Fitting a nanobody to a pentapeptide repeat protein

How does a binder grip a surface where acids, bases and hydroxyl groups lie among hydrophobic side chains? Polar groups give up water when they are covered, and they need suitable partners in return. That is the problem at this site, formed by loops and strands of a pentapeptide repeat-containing protein from Paenibacillaceae.

Here is the target: MRIHTELTLAEFKELLRSGENHFSNIEVIESGELHDYNLDEVVFEECILTLDFSSSTFRKAKVIDSNIKTCIFANANLSNAEFINNSIEHCIFSHADITGITFVQNSRYSSECTLQDLMELVKE

And here is our starting nanobody: QVQLVESGGGLVQAGGSLRLSCAASGFKFDNVIIYWYRQAPGKEREWVAAINLLRGKAEYADSVKGRFTISRDNAKNTVYLQMNSLKPEDTAVYYCYVDLRDDYWGQGTQVTVSA

Computed backbone of the complex, before any changes:
Amino acid sequence: MRIHTELTLAEFKELLRSGENHFSNIEVIESGELHDYNLDEVVFEECILTLDFSSSTFRKAKVIDSNIKTCIFANANLSNAEFINNSIEHCIFSHADITGITFVQNSRYSSECTLQDLMELVKE
Amino acid sequence: QVQLVESGGGLVQAGGSLRLSCAASGFKFDNVIIYWYRQAPGKEREWVAAINLLRGKAEYADSVKGRFTISRDNAKNTVYLQMNSLKPEDTAVYYCYVDLRDDYWGQGTQVTVSA
């Protein structure tokens, strides 16, 4: 059994507001909206997130070894971000900026989702 | 506690249909994905279909697209897999699955498709 530090959405938002940008082994236990947030250079390692980050920025962010199923990145700036070894079923990437993204070893439904697959998801 | 119970499996001739049910309890039917997987003897478990319980969006493996339909009835806390135009290659134990904080698998239901 894996154990994650549990945060409510309000607690997570407060940590962001206070300047925290490195999250390891956390679970945000609620779905919710973080529209238009500046998450540039944020690091998520071994996290569980089910959040709507529409129109937020993740320039140079790192999302690694995380379960981000159902997260929304519609219209987000993901330029030069790294998404490595994540579970991404039902993520939405419509109209995201993926310029310079590193996108490797991510899975959808037990299969690798490649950068080429992501390029199609962005057009949806 | 999370509980998933499959039913509706059986023996059917090629070209026939079956409807599987996954009765789910112990979690809120909202922004959660329920999956169907299957495993034939001597093979690895393979993904079949998935549905987001809140949004209703369904996705399918290429091998079943056009033949299988996943749906949900949130009033009954149940997910269905309608399997049409069945082929012998569809013979497997079918499992429903949810990934919440842990992996939760049902017991499985056997589907056997005869030539």
């Amino acid at each position: 059994m894996r154990i994650h530090t549990e945060l409510t959405l309000a607690e997570f938002k407060e940590l962001l507001r206070s300047g925290e940008n490195h999250f390891s082994n956390i679970e945000v236990i609620e779905s919710g909206e973080l529209h238009d947030y500046n998450l540039d250079e944020v690091v998520f390692e071994e996290c569980i997130l089910t959040l709507d980050f529409s129109s937020s920025t993740f320039r140079k962010a790192k999302v690694i070894d995380s379960n981000i199923k159902t997260c929304i990145f519609a219209n987000a700036n993901l330029s030069n971000a790294e998404f490595i070894n994540n579970s991404i079923e039902h993520c939405i990437f419509s109209h995201a900026d993926i310029t310079g993204i590193t996108f490797v070893q991510n899975s959808r439904y037990s299969s690798e989702c490649t950068l080429q697959d992501l390029m199609e998801l962005v057009k949806e | 506690q999370v509980q998933l119970v499959e039913s509706g499996g059986g023996l059917v001739q090629a070209g026939g249909s079956l409807r599987l049910s996954c009765a789910a309890s112990g979690f809120k039917f909202d922004n959660v994905i329920i999956y169907w997987y299957r495993q034939a003897p001597g093979k690895e478990r393979e993904w079949v279909a998935a549905i987001n319980l809140l949004r209703g969006k369904a996705e399918y493996a290429d091998s079943v697209k056009g033949r299988f339909t996943i749906s949900r009835d949130n009033a009954k806390n149940t997910v269905y897999l309608q399997m049409n135009s069945l082929k012998p290659e569809d013979t497997a134990v079918y499992y429903c699955y949810v990934d919440l904080r842990d992996d939760y698998w049902g017991q499985g239901t056997q589907v056997t498709v005869s030539a």

Every structure and outcome here comes from computer predictions of the interface, and none is measured. Residues are numbered sequentially along each chain, with no antibody scheme. Each variant is built on the best design so far, which we call the parent.

We begin with A50G, in CDR2, where the alanine rests against the target's Y109. The predicted effect is negative, and the model finds no reliable placement for the binder. That lone methyl group probably fills useful space beside the ring, and A50 stays.

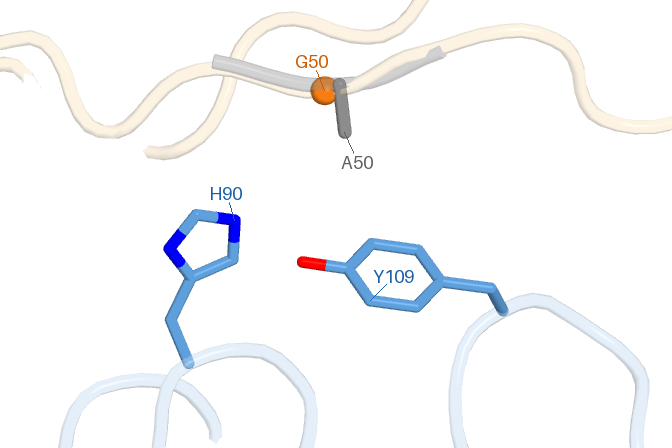
A50G near target H90 and Y109, with the old side chain gray, the new one orange and target residues blue. Here and below, any dashes link polar atoms that lie close in one sampled model; some don't hold up in repeat predictions, and the text doesn't count them.

Next is F29R+I33L, in CDR1. F29 has no lasting contact, while I33 lies against target T70, E89 and H90. This variant comes out ahead in the prediction and becomes the parent. R29 forms a salt bridge with target E27 and touches I29, and L33 adds target K69 to its neighbors. Either the charge pair or the altered packing could be responsible.

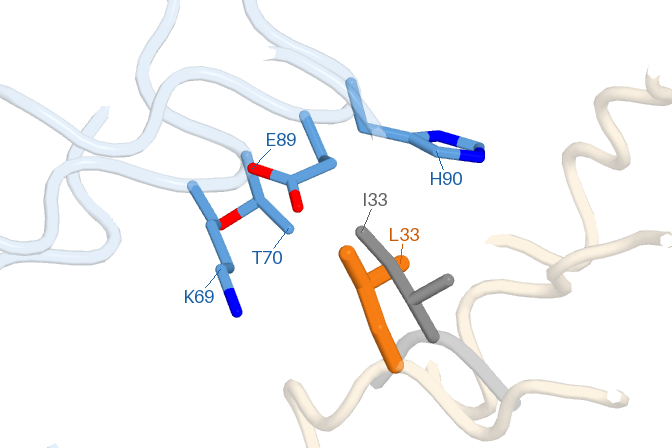
I33L among target K69, T70, E89 and H90.

K57R exchanges one base for another in CDR2, where the lysine leans on target H90. Predicted affinity increases, so we carry R57 forward. It keeps the packing and hydrogen bonds to both the side chain and backbone of H90. Arginine's broad array of donors plausibly reaches partners that lysine misses.

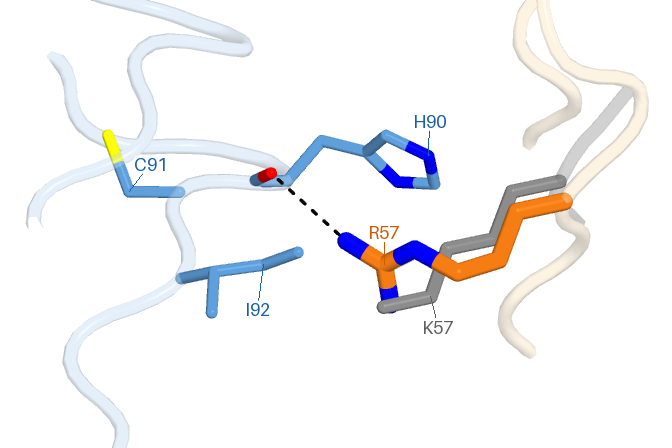
K57R beside target H90, C91 and I92.

Now consider R29P+L100F. R29 pairs with target E27, and L100, in CDR3, grazes target I48 and N67. The prediction is essentially unchanged, and we keep the parent. Neither new residue holds a contact, but binder R101 gains a salt bridge to target E6, which may offset the loss.

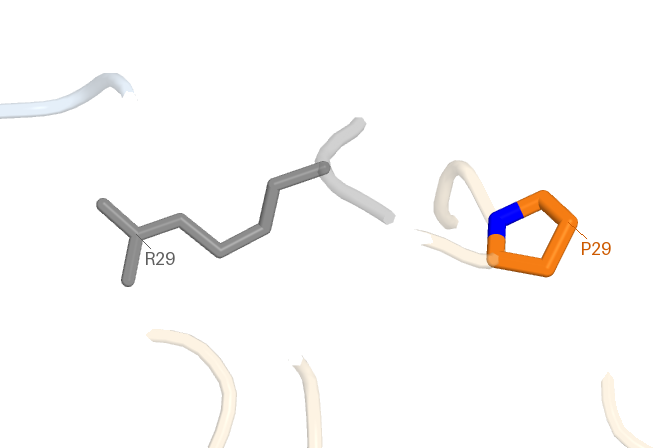
R29P, with the parent overlaid on the variant's pose and no target residue near enough to draw.

L33F puts a ring where leucine nestles among target K69, T70, E89 and H90. By the model, this variant is far less likely to bind. It has no dependable pose, perhaps because the space cannot take a larger, rigid side chain.

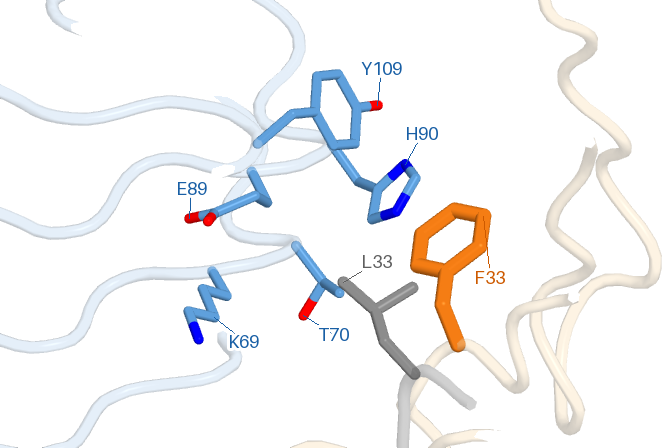
L33F with target K69, T70, E89, H90 and Y109.

E59I+L100F alters both CDR2 and CDR3. E59 forms a salt bridge with target R108 and hydrogen bonds to H90 and Y109, whereas L100 only skims the surface. The predicted effect is strongly negative, with no settled complex. I suspect the loss of glutamate's polar network, since L100F appeared earlier in a tolerated pair.

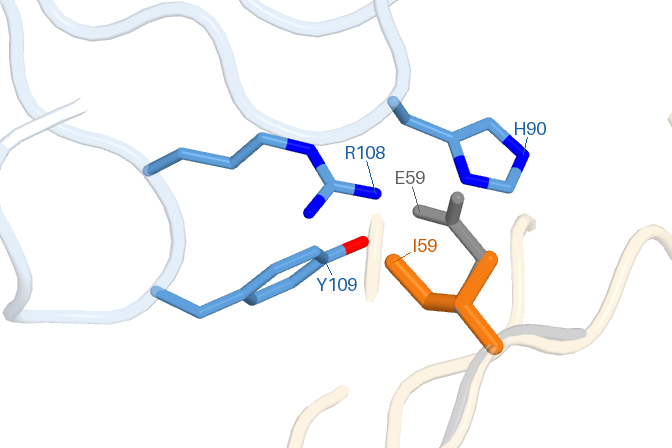
E59I overlaid on the parent's pose, near target H90, R108 and Y109.

D30L+D99N removes two acids. D30 brushes target S31, while D99 hydrogen bonds to target N67 and pairs with K69. Predicted affinity decreases sharply. With no trustworthy pose to inspect, we cannot divide the blame between the changes.

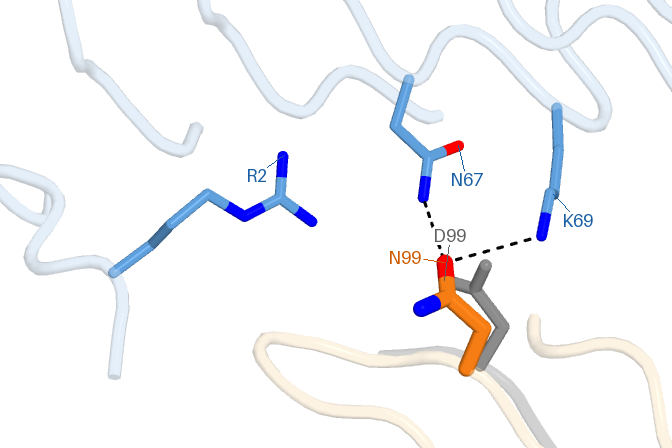
D99N near target R2, N67 and K69.

In R57N+E59H, both original residues hydrogen bond to target H90, and E59 also engages target R108 and Y109. The variant comes out far behind in the prediction, its placement uncertain. Shortening one side chain and removing both charges probably dismantles this polar cluster.

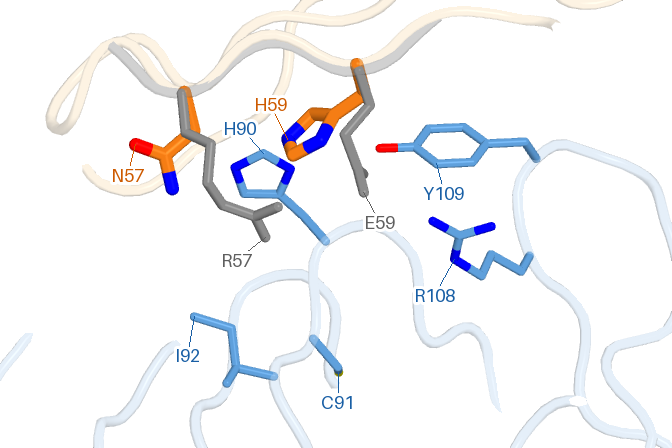
R57N+E59H overlaid on the parent's pose, with target H90, C91, I92, R108 and Y109.

What about R29V+A50I? R29 supplies a bridge to target E27, and A50 sits against target Y109. The model rates binding as much less likely and offers no firm pose. Since the earlier proline variant managed without R29, crowding by I50 is the likelier cause.

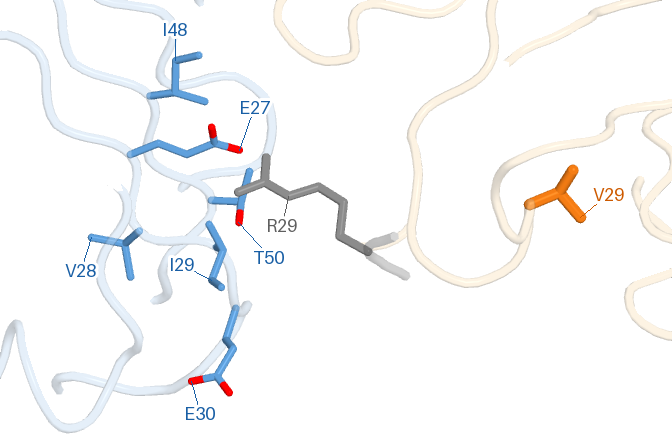
R29V overlaid on the parent's pose, near target E27, V28, I29, E30, I48 and T50.

L33N puts a polar group of similar size where leucine meets target K69, T70, E89 and H90. Predicted affinity falls steeply, and no clear binding geometry emerges. An amide is costly to bury, so this result and L33F together suggest that both shape and hydrophobicity matter here.

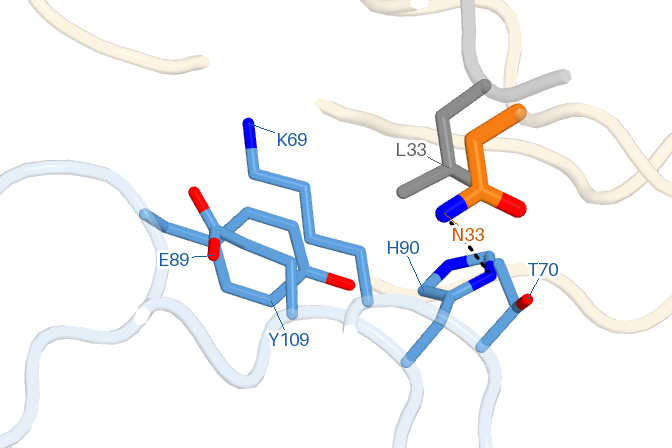
L33N with target K69, T70, E89, H90 and Y109.

N31L makes the opposite swap. N31 touches target S31 and hydrogen bonds to target T70 and the backbone of T50. The predicted effect is negative. L31 has no stable contact, and although neighboring residues gain some, binder Y37 and R57 lose hydrogen bonding. The amide seems to help hold the interface in register.

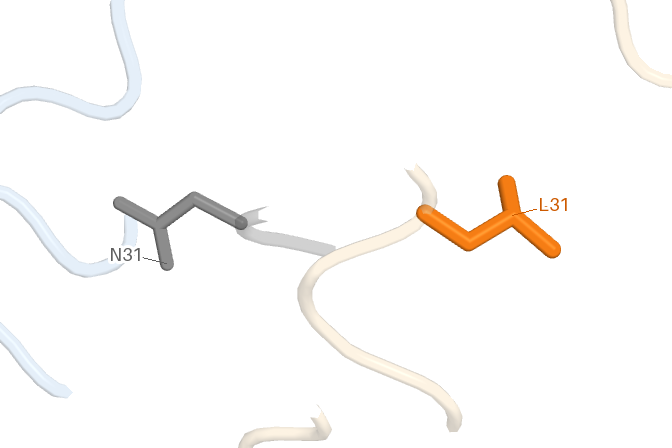
N31L, with the parent overlaid on the variant's pose and no target residue within drawing range.

R29V+Y35W replaces the arginine facing target E27 and a tyrosine that hydrogen bonds to target K69 and lies against Y109. This pair lands far behind in the prediction, without a convincing pose. Tryptophan is bulkier and lacks the hydroxyl, which may explain the result, though its effect is not isolated.

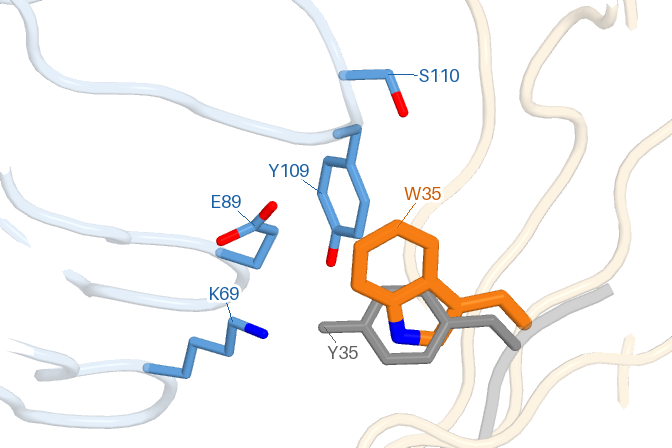
Y35W beside target K69, E89, Y109 and S110.

R55Y+L100R changes two lightly engaged residues: R55 grazes target T70 and I72, and L100 grazes target I48 and N67. Predicted affinity increases greatly, and this becomes the parent. Y55 merely brushes target S31. R100, however, forms a salt bridge with target E27, hydrogen bonds to T50 and the backbone of V28, lies against I48, and bonds to N67 through its own backbone. Elsewhere, binder R29 gains a bridge to target E6, and binder D30 a hydrogen bond to the backbone of target S31. The contacts point to R100, whose long, charged side chain can use partners that leucine cannot, but Y55 may contribute too.

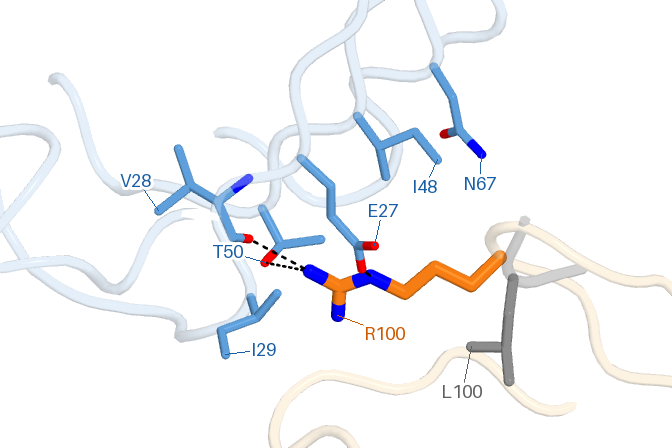
L100R among target E27, V28, I29, I48, T50 and N67.

D99S removes the acid that pairs with target K69. The predicted effect is positive, and S99 joins the parent. Serine hydrogen bonds to K69, while binder Y35 gains a hydrogen bond and packing with target E89. Perhaps a small neutral group satisfies the lysine at a lower cost in lost water.

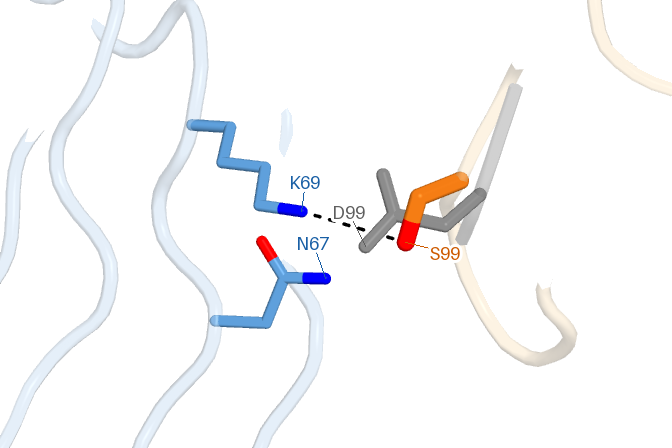
D99S beside target N67 and K69.

In N52I+R57I, the asparagine touches target H90, and the arginine hydrogen bonds to H90 and rests on target I92. By the model, the variant is much less likely to bind. Both isoleucines touch H90, and I52 reaches target T70, but the hydrogen bonds to H90 from binder positions 57 and 59 disappear. Packing alone appears to be a poor substitute.

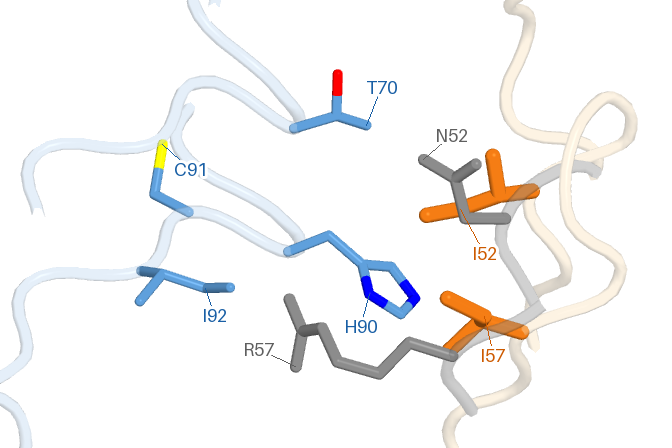
N52I+R57I with target T70, H90, C91 and I92.

D30Q lengthens and neutralizes a residue that now hydrogen bonds to the side chain and backbone of target S31. It comes out behind in the prediction. Q30 makes no persistent contact, although binder N31 picks up a bond to S31. The short carboxylate probably fits this loop better.

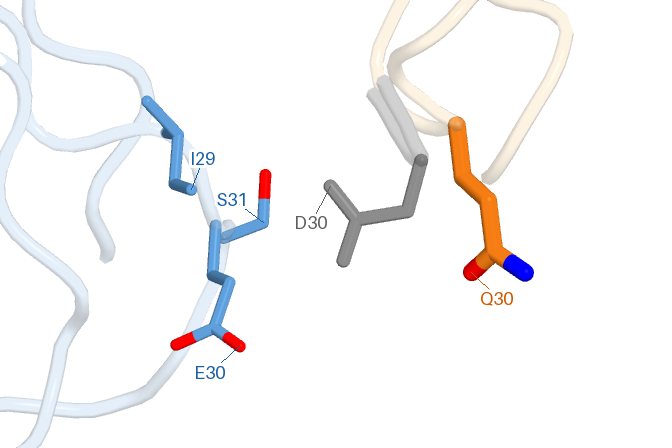
D30Q near target I29, E30 and S31.

Now take L33F+R101Q. L33 lies against target T70 and H90. R101 bridges to target E6 and E27, touches M1 and bonds to the backbone of H4. The predicted effect is strongly negative, and the pose is unresolved. L33F was already damaging alone, so the cost of losing R101 remains uncertain.

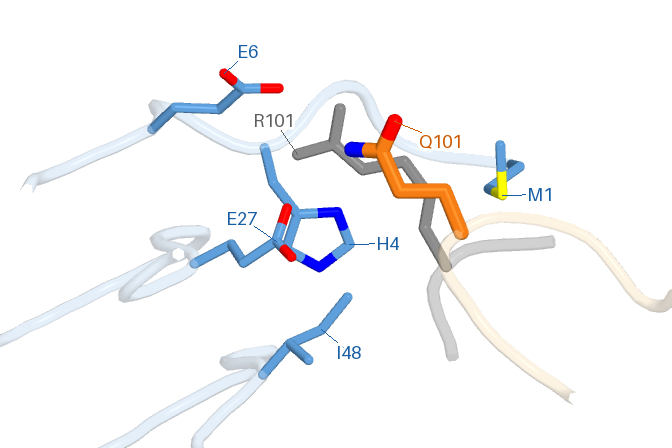
R101Q overlaid on the parent's pose, near target M1, H4, E6, E27 and I48.

With R29I+L54Y, we replace an arginine now paired with target E6 and E27, and a leucine that skims target S31. Predicted affinity decreases substantially. I29 of the binder has no lasting contact, and Y54 settles against S31 while binder D30 loses its hydrogen bonds there. Lost charge pairing and competition for the serine are both plausible causes.

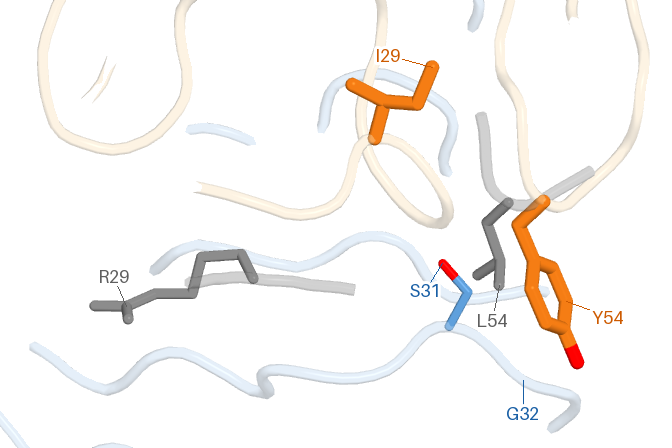
R29I+L54Y, with the parent overlaid on the variant's pose, near target S31 and G32.

D30L places a hydrocarbon where aspartate hydrogen bonds to target S31. The variant falls far behind in the prediction. L30 finds no steady partner, and binder R29 loses its bridges to target E6 and E27, bonding to the backbone of target I29 instead. D30 may therefore help position its neighbor as well as hold the serine.

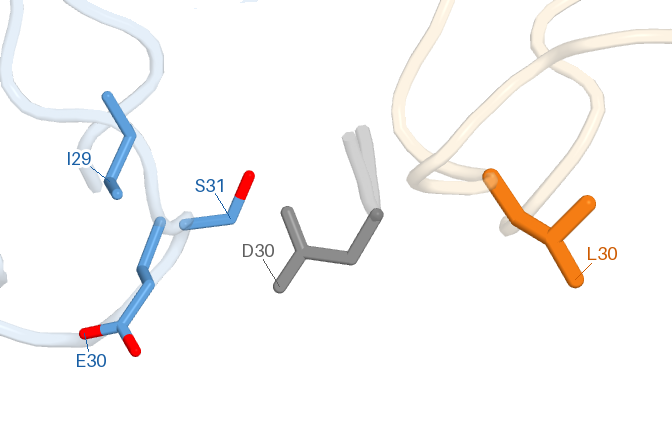
D30L near target I29, E30 and S31.

The best design overall carries F29R+I33L+R55Y+K57R+D99S+L100R. It comes out far ahead of the start in the prediction, with a confidently modelled interface.

Its sequence is: QVQLVESGGGLVQAGGSLRLSCAASGFKRDNVLIYWYRQAPGKEREWVAAINLLYGRAEYADSVKGRFTISRDNAKNTVYLQMNSLKPEDTAVYYCYVSRRDDYWGQGTQVTVSA

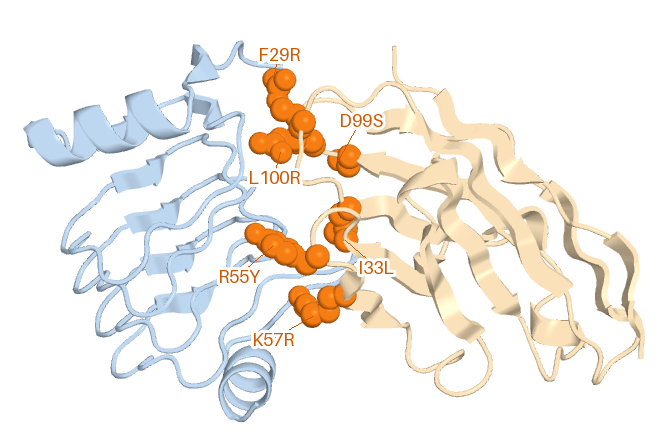
The final complex, with the target pale blue, the binder pale orange and side chains that differ from the start as orange spheres.

So what does this target want? The predictions favor arginines at binder positions 29, 100 and 101, facing the acidic patch of target E6 and E27, although none was tested alone. They favor short polar side chains, D30 and N31, beside target S31 and T70, and a neutral S99 at target K69. Around target H90, R108 and Y109, they favor the polar network of binder R57 and E59, supported by packing from L33, Y35 and the small A50.

They argue against hydrophobic replacements for those hydrogen bonding residues, against phenylalanine or asparagine at binder position 33, and against glycine at 50. With less certainty, they also discourage extra bulk at binder positions 35 and 50.